# Reading a minibinder's interface with a DUF1579 protein

The starting design is a helical minibinder of 78 residues, set against a DUF1579 domain-containing protein from Amycolatopsis. All structures and outcomes here come from computation, and none from experiment.

Target sequence: MDERLIGLWSDRMLYPSDVESAELAFRGDGSGWLYWSSWSTEFTVSRYTWAAFTPGKLALKFHRTLGGTWSIDDGVTRHDVESDEKEESVVEVGYEITPGEDPFGSPVTLLSLDRPLDDHLAGSRFAWAEKPESLSDPSADAPRPDPSNPR

Starting design: RRFGVFSKERRRLLFQLKEKLDEAFERPELREAFKRIYREVAGRDDPQEARREYLRRIIEAAEKRGIDFSEYYPLLER

This is the structural model for those sequences.
Amino acid sequence: MDERLIGLWSDRMLYPSDVESAELAFRGDGSGWLYWSSWSTEFTVSRYTWAAFTPGKLALKFHRTLGGTWSIDDGVTRHDVESDEKEESVVEVGYEITPGEDPFGSPVTLLSLDRPLDDHLAGSRFAWAEKPESLSDPSADAPRPDPSNPR
Amino acid sequence: RRFGVFSKERRRLLFQLKEKLDEAFERPELREAFKRIYREVAGRDDPQEARREYLRRIIEAAEKRGIDFSEYYPLLER
């Protein structure tokens, strides 16, 4: 298992427009998610299990995709889930982890895939964003009768 | 992935808007403006609020330099 993957990777600001963005989260327990969102308030969270036992090869087994809209409520992003679908699909991609730069010349650590994970994504590169200790699923993991916290 | 929650037309417009802004970024005067705006919004607490403000301001900067974005204004409505 390539432990360098464990954490949060984001393509935010690797593409200076930032009209849409994707985040890949890899937890140490083999769980994770792909979070996609747009400036026009769309989002999806596609939950997967992952493995990287073969050098440079990443396997993702998607099992659930939530989708809907986001909004800003009192300065905080809220996610309203409008669809919730189980799936069974596997994606295998090659990857490299290398030093690089964002569009403004600042150094970043890049995760580069040999193809996009989904045709809705802007590309196949992500910058290291966050240590695994602070990872939060952008949408709720469990039923919530309380509408004030969609996570 | 096939589980989009919104119309294919909105996603097409988002892709076109992205391409147009990426092309605008290649102009040196706009690259400097985008960089300044990015730094100015970086202190906001909420990432989506920061992105919304960033995008509003880079579109405004590009429009001041004669690039028309009116075709994409429907993306700002829910």

The binder's second helix lies along the target loop from Tyr15 to Val19, and its third touches target Phe104. Its fourth rests against target Asp18, Trp39 and Trp70. Below, residues belong to the binder unless marked as the target's. Each candidate is compared with the parent sequence, the best design up to that point.

## Phe6Ile+Phe25Glu

Q: Which way does Phe6Ile+Phe25Glu move predicted binding?

A: Sharply downward. The complex can no longer be modelled with confidence. In the parent sequence, Phe6 touches target Glu42, and Phe25 rests on target Pro16, Pro103 and Phe104. A charged glutamate probably suits that nonpolar patch poorly, though Ile6 may share the blame.

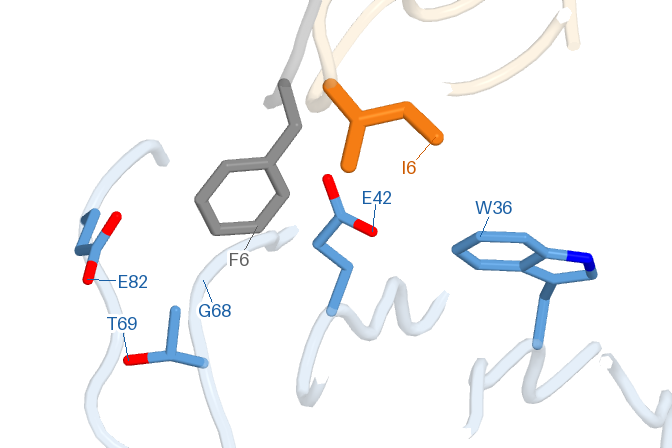
Phe6Ile near target Trp36 and Glu42, with the old side chain gray, the new one orange and target residues blue. Each close-up shows one of several predicted models, with close polar atoms joined by dashes; the text counts only contacts that most of the models share.

## Lys18Gln+Pro47Ala

Q: Does Lys18Gln+Pro47Ala improve predicted binding?

A: No, it's roughly neutral, so the parent sequence stays. Gln18 keeps target Val19 but loses target Tyr15, and Ala47 gives up a backbone hydrogen bond to target Arg12. Arg51 gains a salt bridge to target Asp18, which may compensate.

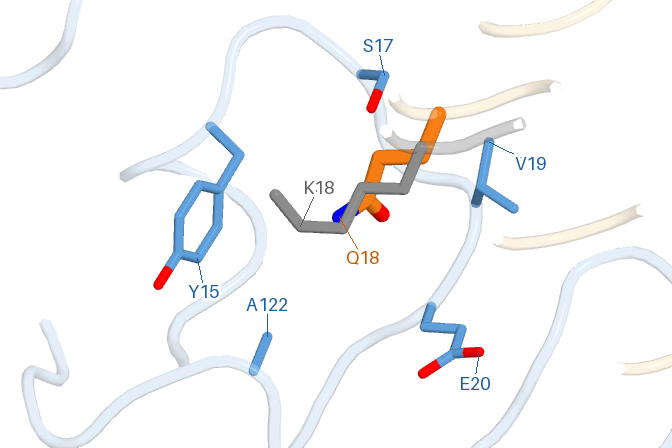
Lys18Gln beside target Tyr15, Val19 and Glu20.

## Phe3Met+Phe6Leu

Q: Would Phe3Met+Phe6Leu make the binder worse or better in the model?

A: Neither, and it is not kept. Met3 reaches target Trp36 and His120, while Leu6 keeps target Glu42 and adds target Trp36. The extra packing brings no evident benefit.

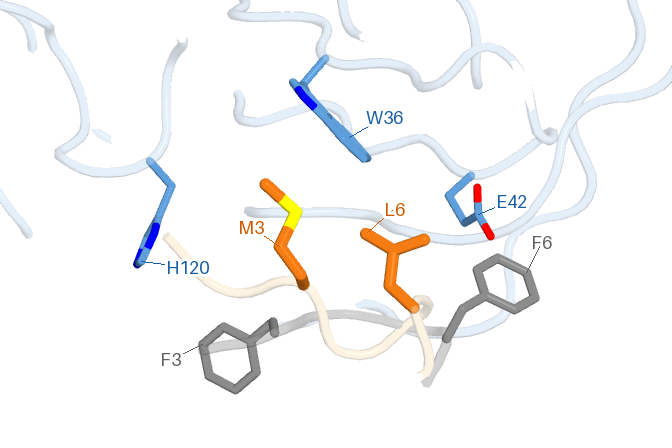
Phe3Met+Phe6Leu near target Trp36, Glu42 and His120, with the old binder overlaid on the new pose.

## Phe25Leu+Lys35Ile

Q: Where does computed binding go with Phe25Leu+Lys35Ile?

A: Downward. Ile35 touches target Phe104 as the lysine does, but Leu25 retains only target Pro16. Leucine may be too small to cover the patch that the phenylalanine ring spans.

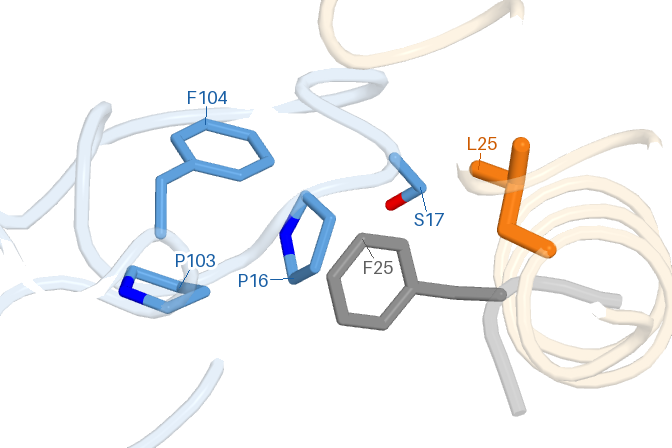
Phe25Leu with target Pro16, Pro103 and Phe104.

## Phe3Met+Arg10Lys+Arg11Gln+Tyr38Phe

Q: Is Phe3Met+Arg10Lys+Arg11Gln+Tyr38Phe expected to improve binding?

A: No, it makes it worse. Lys10 trades hydrogen bonds with target Ser40 for a salt bridge to target Glu42. Gln11 leaves target His120, Phe38 leaves target Met13, and Met3 contributes little contact. Any of the losses could matter.

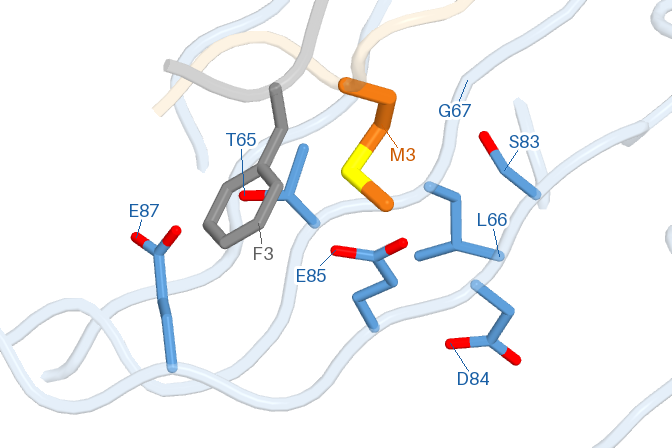
Phe3Met near target Thr65, Leu66 and Glu85.

## Arg1Ile+Phe6Ala+Leu14Met+Leu17Phe

Q: Would Arg1Ile+Phe6Ala+Leu14Met+Leu17Phe leave predicted binding worse or better?

A: Worse. Met14 extends to target Glu20 and Ser38, and Phe17 stays on target Val19, but neither Ile1 nor Ala6 holds a contact. Losing bulk at position 6 is one plausible cost.

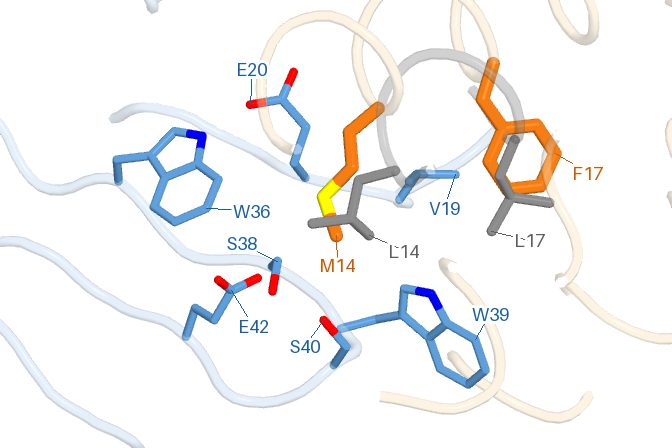
Leu14Met+Leu17Phe near target Val19, Glu20 and Ser38.

## Lys35Leu+Tyr54Asn

Q: In which direction does Lys35Leu+Tyr54Asn shift modelled binding?

A: There is no real change, and the parent sequence stands. Leu35 touches target Pro103 as well as Phe104. Asn54 loses the ring's packing but hydrogen-bonds to the backbone of target Pro16 and Ser17. The pose moves, taking Phe25 off target Phe104, so gains and losses may cancel.

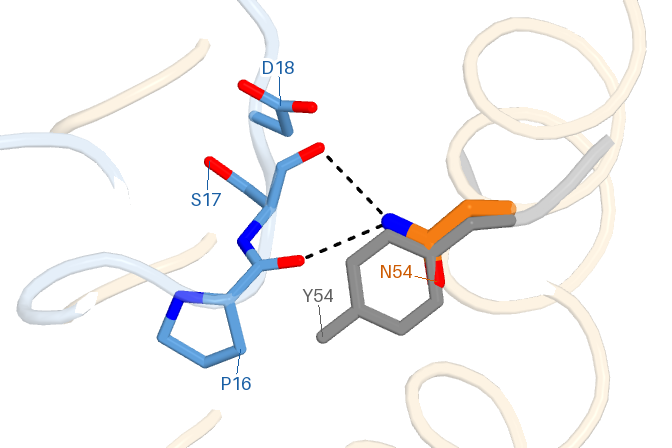
Tyr54Asn beside target Pro16, Ser17 and Asp18, with the old binder overlaid on the new pose.

## Arg1Asn+Phe15Lys

Q: Does Arg1Asn+Phe15Lys improve computed binding?

A: Yes, and it becomes the parent sequence. Position 1 only grazes target His120 either way. Phe15 has no lasting contact, whereas Lys15 forms a salt bridge with target Glu20 and a hydrogen bond to the backbone of target His120. A long, positive side chain seems to suit this spot. Arg51 also pairs with target Asp18.

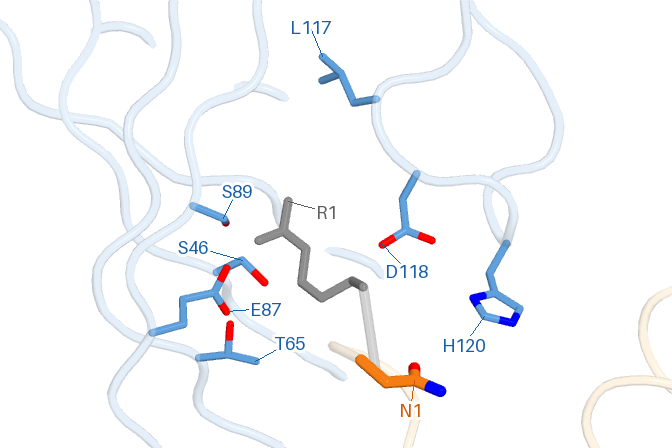
Arg1Asn near target Glu87, Asp118 and His120.

## Lys15His+Pro47Gln

Q: Would the model rate Lys15His+Pro47Gln a worse binder or a better one?

A: Worse. Shorter and mostly uncharged, His15 loses the lysine's bonds to target Glu20 and His120. Gln47 hydrogen-bonds to target Arg12, apparently without making up the difference.

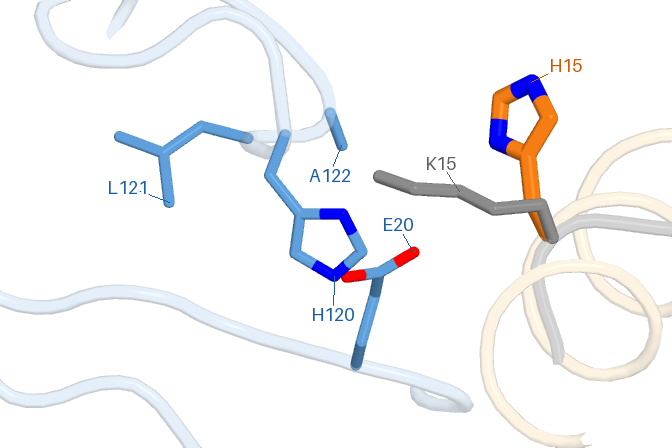
Lys15His near target Glu20 and His120.

## Asn1His+Arg51His

Q: What direction does predicted binding take with Asn1His+Arg51His?

A: Steeply downward. Arg51, on the fourth helix, pairs with target Asp18, packs against target Trp39 and hydrogen-bonds to target Ser21, Ser37 and Ser38. His51 keeps only a bond to the backbone of target Asp18 and rests on target Arg12. With position 1 hardly engaged, the lost network is the likelier cause.

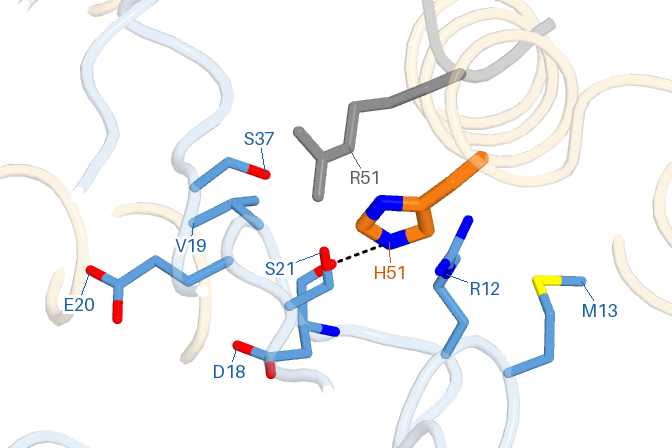
Arg51His among target Arg12, Asp18, Ser21 and Ser37.

## Arg2Ala+Leu75Met

Q: Does Arg2Ala+Leu75Met help binding in the prediction?

A: No, it hurts. In the parent sequence, Arg2 forms salt bridges with target Glu87 and Asp118, which alanine cannot do. Met75 slips away from target Trp39, and Lys15 loses target Glu20, so the cost may be spread out.

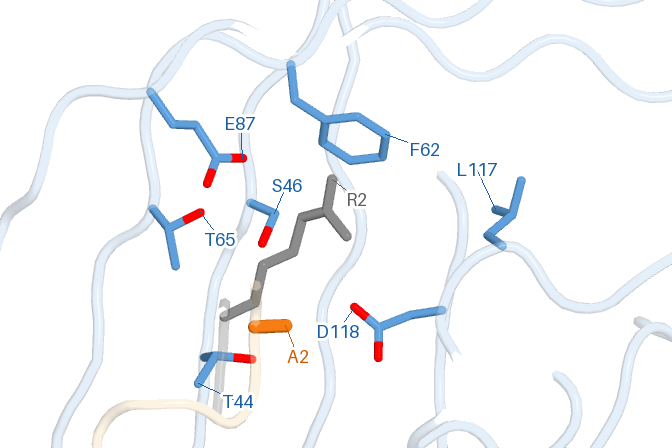
Arg2Ala near target Thr44, Glu87 and Asp118.

## Gln48Gly+Arg52Val

Q: Would Gln48Gly+Arg52Val make expected binding worse or better?

A: Much worse. Gly48 gives up hydrogen bonds to target Tyr35 and Ser37 and packing on target Trp70, while Val52 still touches that tryptophan. Glycine also tends to destabilize helices, which makes position 48 the stronger suspect.

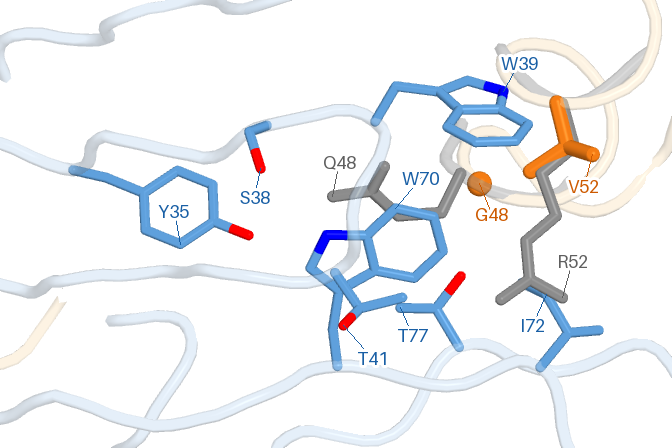
Gln48Gly+Arg52Val near target Tyr35, Trp70 and Thr77.

## Asp22Ala+Arg52Tyr

Q: Which way does computed binding move with Asp22Ala+Arg52Tyr?

A: Upward, and these edits are carried forward. Ala22 stays against target Pro16, though without the aspartate's hydrogen bond to target Ser17. Position 52 moves from target Trp70 to Trp39 as the pose shifts. Removing a charge beside the proline and placing a ring against the tryptophan could both help.

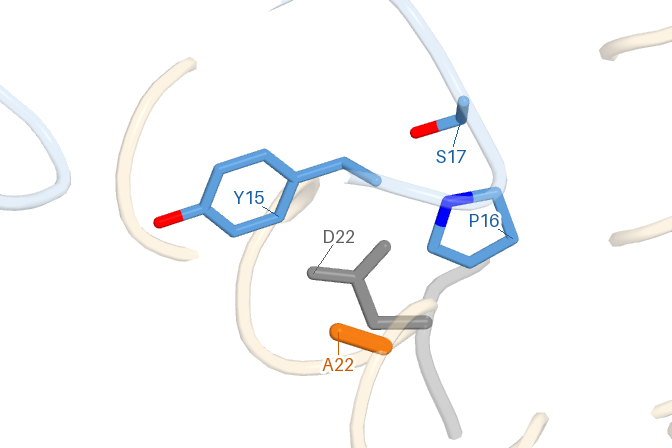
Asp22Ala beside target Tyr15, Pro16 and Ser17.

## Lys18Leu+Phe25Tyr

Q: Is Lys18Leu+Phe25Tyr predicted to improve binding?

A: No, it makes it far worse. In this parent sequence, Lys18 forms salt bridges with target Asp11 and Glu20. Leu18 keeps much of the packing but has no charge to offer. Tyr25 also loses target Phe104, perhaps because its hydroxyl fits poorly there.

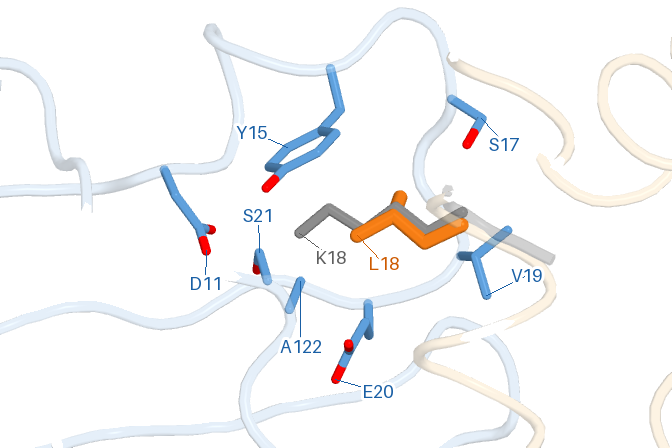
Lys18Leu among target Asp11, Tyr15, Val19 and Glu20.

## Phe25Val+Ile58Met

Q: Would Phe25Val+Ile58Met make modelled binding worse or better?

A: Far worse. Val25 loses target Pro103, and Ala22 comes off target Pro16, although Met58 settles on target Pro16 and Ser17. The small, branched valine probably fills the patch poorly, and it is less at home in a helix.

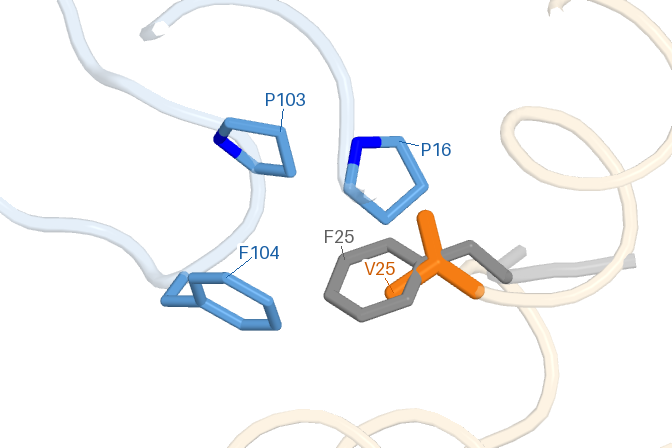
Phe25Val with target Pro16, Pro103 and Phe104.

## Val5Phe+Lys8Ala+Glu19Leu+Val41Thr

Q: Where does predicted binding head with Val5Phe+Lys8Ala+Glu19Leu+Val41Thr?

A: Upward, giving a new parent sequence. Leu19 packs against target Ala122, which the glutamate only brushes, and Phe6 gains target Thr44. Phe5 loses target Glu82, Ala8 grazes target His120, and Thr41 stays clear. Leucine's nonpolar contact may help, but these small changes do not fully explain the gain.

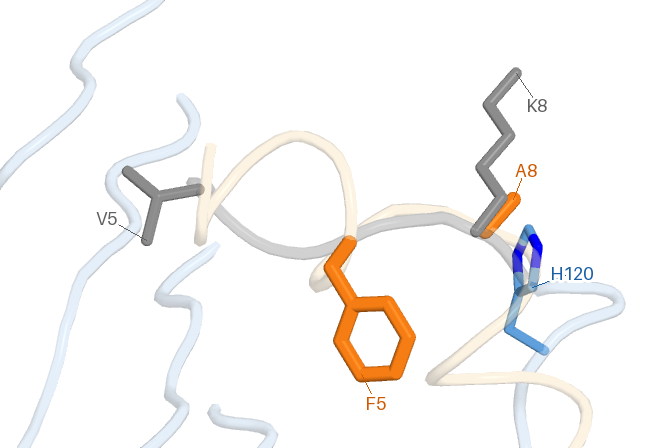
Val5Phe+Lys8Ala with target His120, the old binder overlaid on the new pose.

## Phe3Leu+Arg10Lys+Lys18Leu+Leu55Phe

Q: Does Phe3Leu+Arg10Lys+Lys18Leu+Leu55Phe improve expected binding?

A: No, it makes it much worse. Leu3 gains target His120, and Phe55 spreads onto target Ser17 and Asp18. However, Lys10 loses the hydrogen bond to target Ser40, and Leu18 again forfeits the salt bridges to target Asp11 and Glu20. Added packing seems a poor substitute for these polar links.

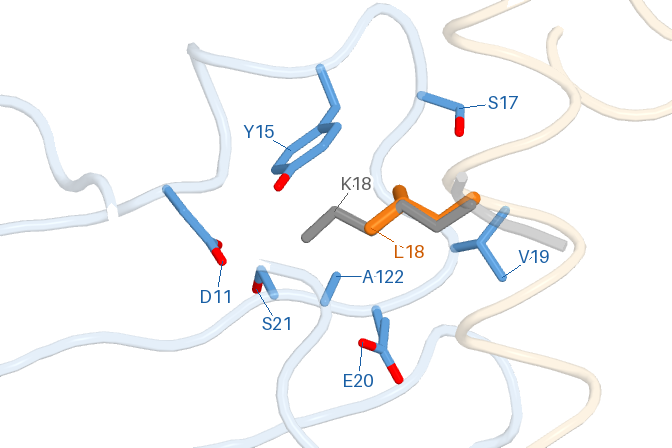
Lys18Leu near target Asp11, Glu20 and Ala122.

## The resulting design

The best design carries Arg1Asn+Phe15Lys, Asp22Ala+Arg52Tyr and Val5Phe+Lys8Ala+Glu19Leu+Val41Thr. It is predicted to bind far better than the start, with a confidently modelled interface.

Final sequence: NRFGFFSAERRRLLKQLKLKLAEAFERPELREAFKRIYRETAGRDDPQEARYEYLRRIIEAAEKRGIDFSEYYPLLER

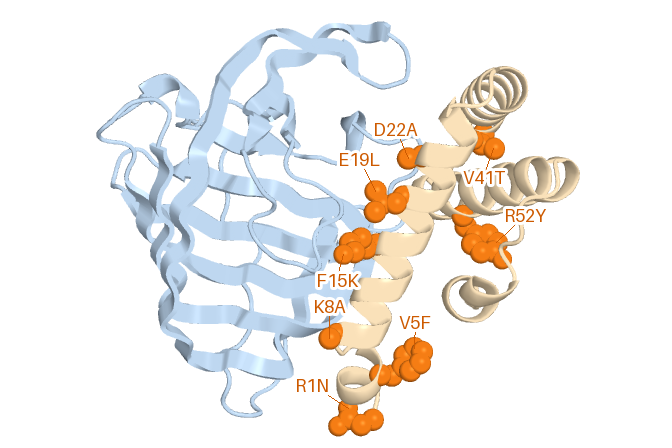
The whole final complex, with the target pale blue, the binder pale orange and side chains that differ from the start as orange spheres.

## What this target wants

No edit is tested alone, so these preferences are inferences. The predictions favor long, positive side chains facing the target's acidic residues: Arg51 at Asp18, Arg10 at Glu42 and Ser40, and Lys18 at Asp11 and Glu20. Glutamine at 18 is tolerated in the starting design, where those salt bridges are absent. Lys15 is also favored, though it ends up along target residues 119 to 122 rather than paired with Glu20.

They also favor Phe25 across target Pro16, Pro103 and Phe104, since every candidate that replaces it fares worse. Around it, the preferred design has small Ala22 on target Pro16, nonpolar Leu19 on target Ala122, aromatic Tyr52 on target Trp39, Gln48 on target Trp70, and phenylalanine at 6 on target Trp36, where leucine also appears tolerated.

The predictions argue against histidine at 15 or 51, leucine at 18, lysine at 10, glycine at 48, and alanine at 2 or 6.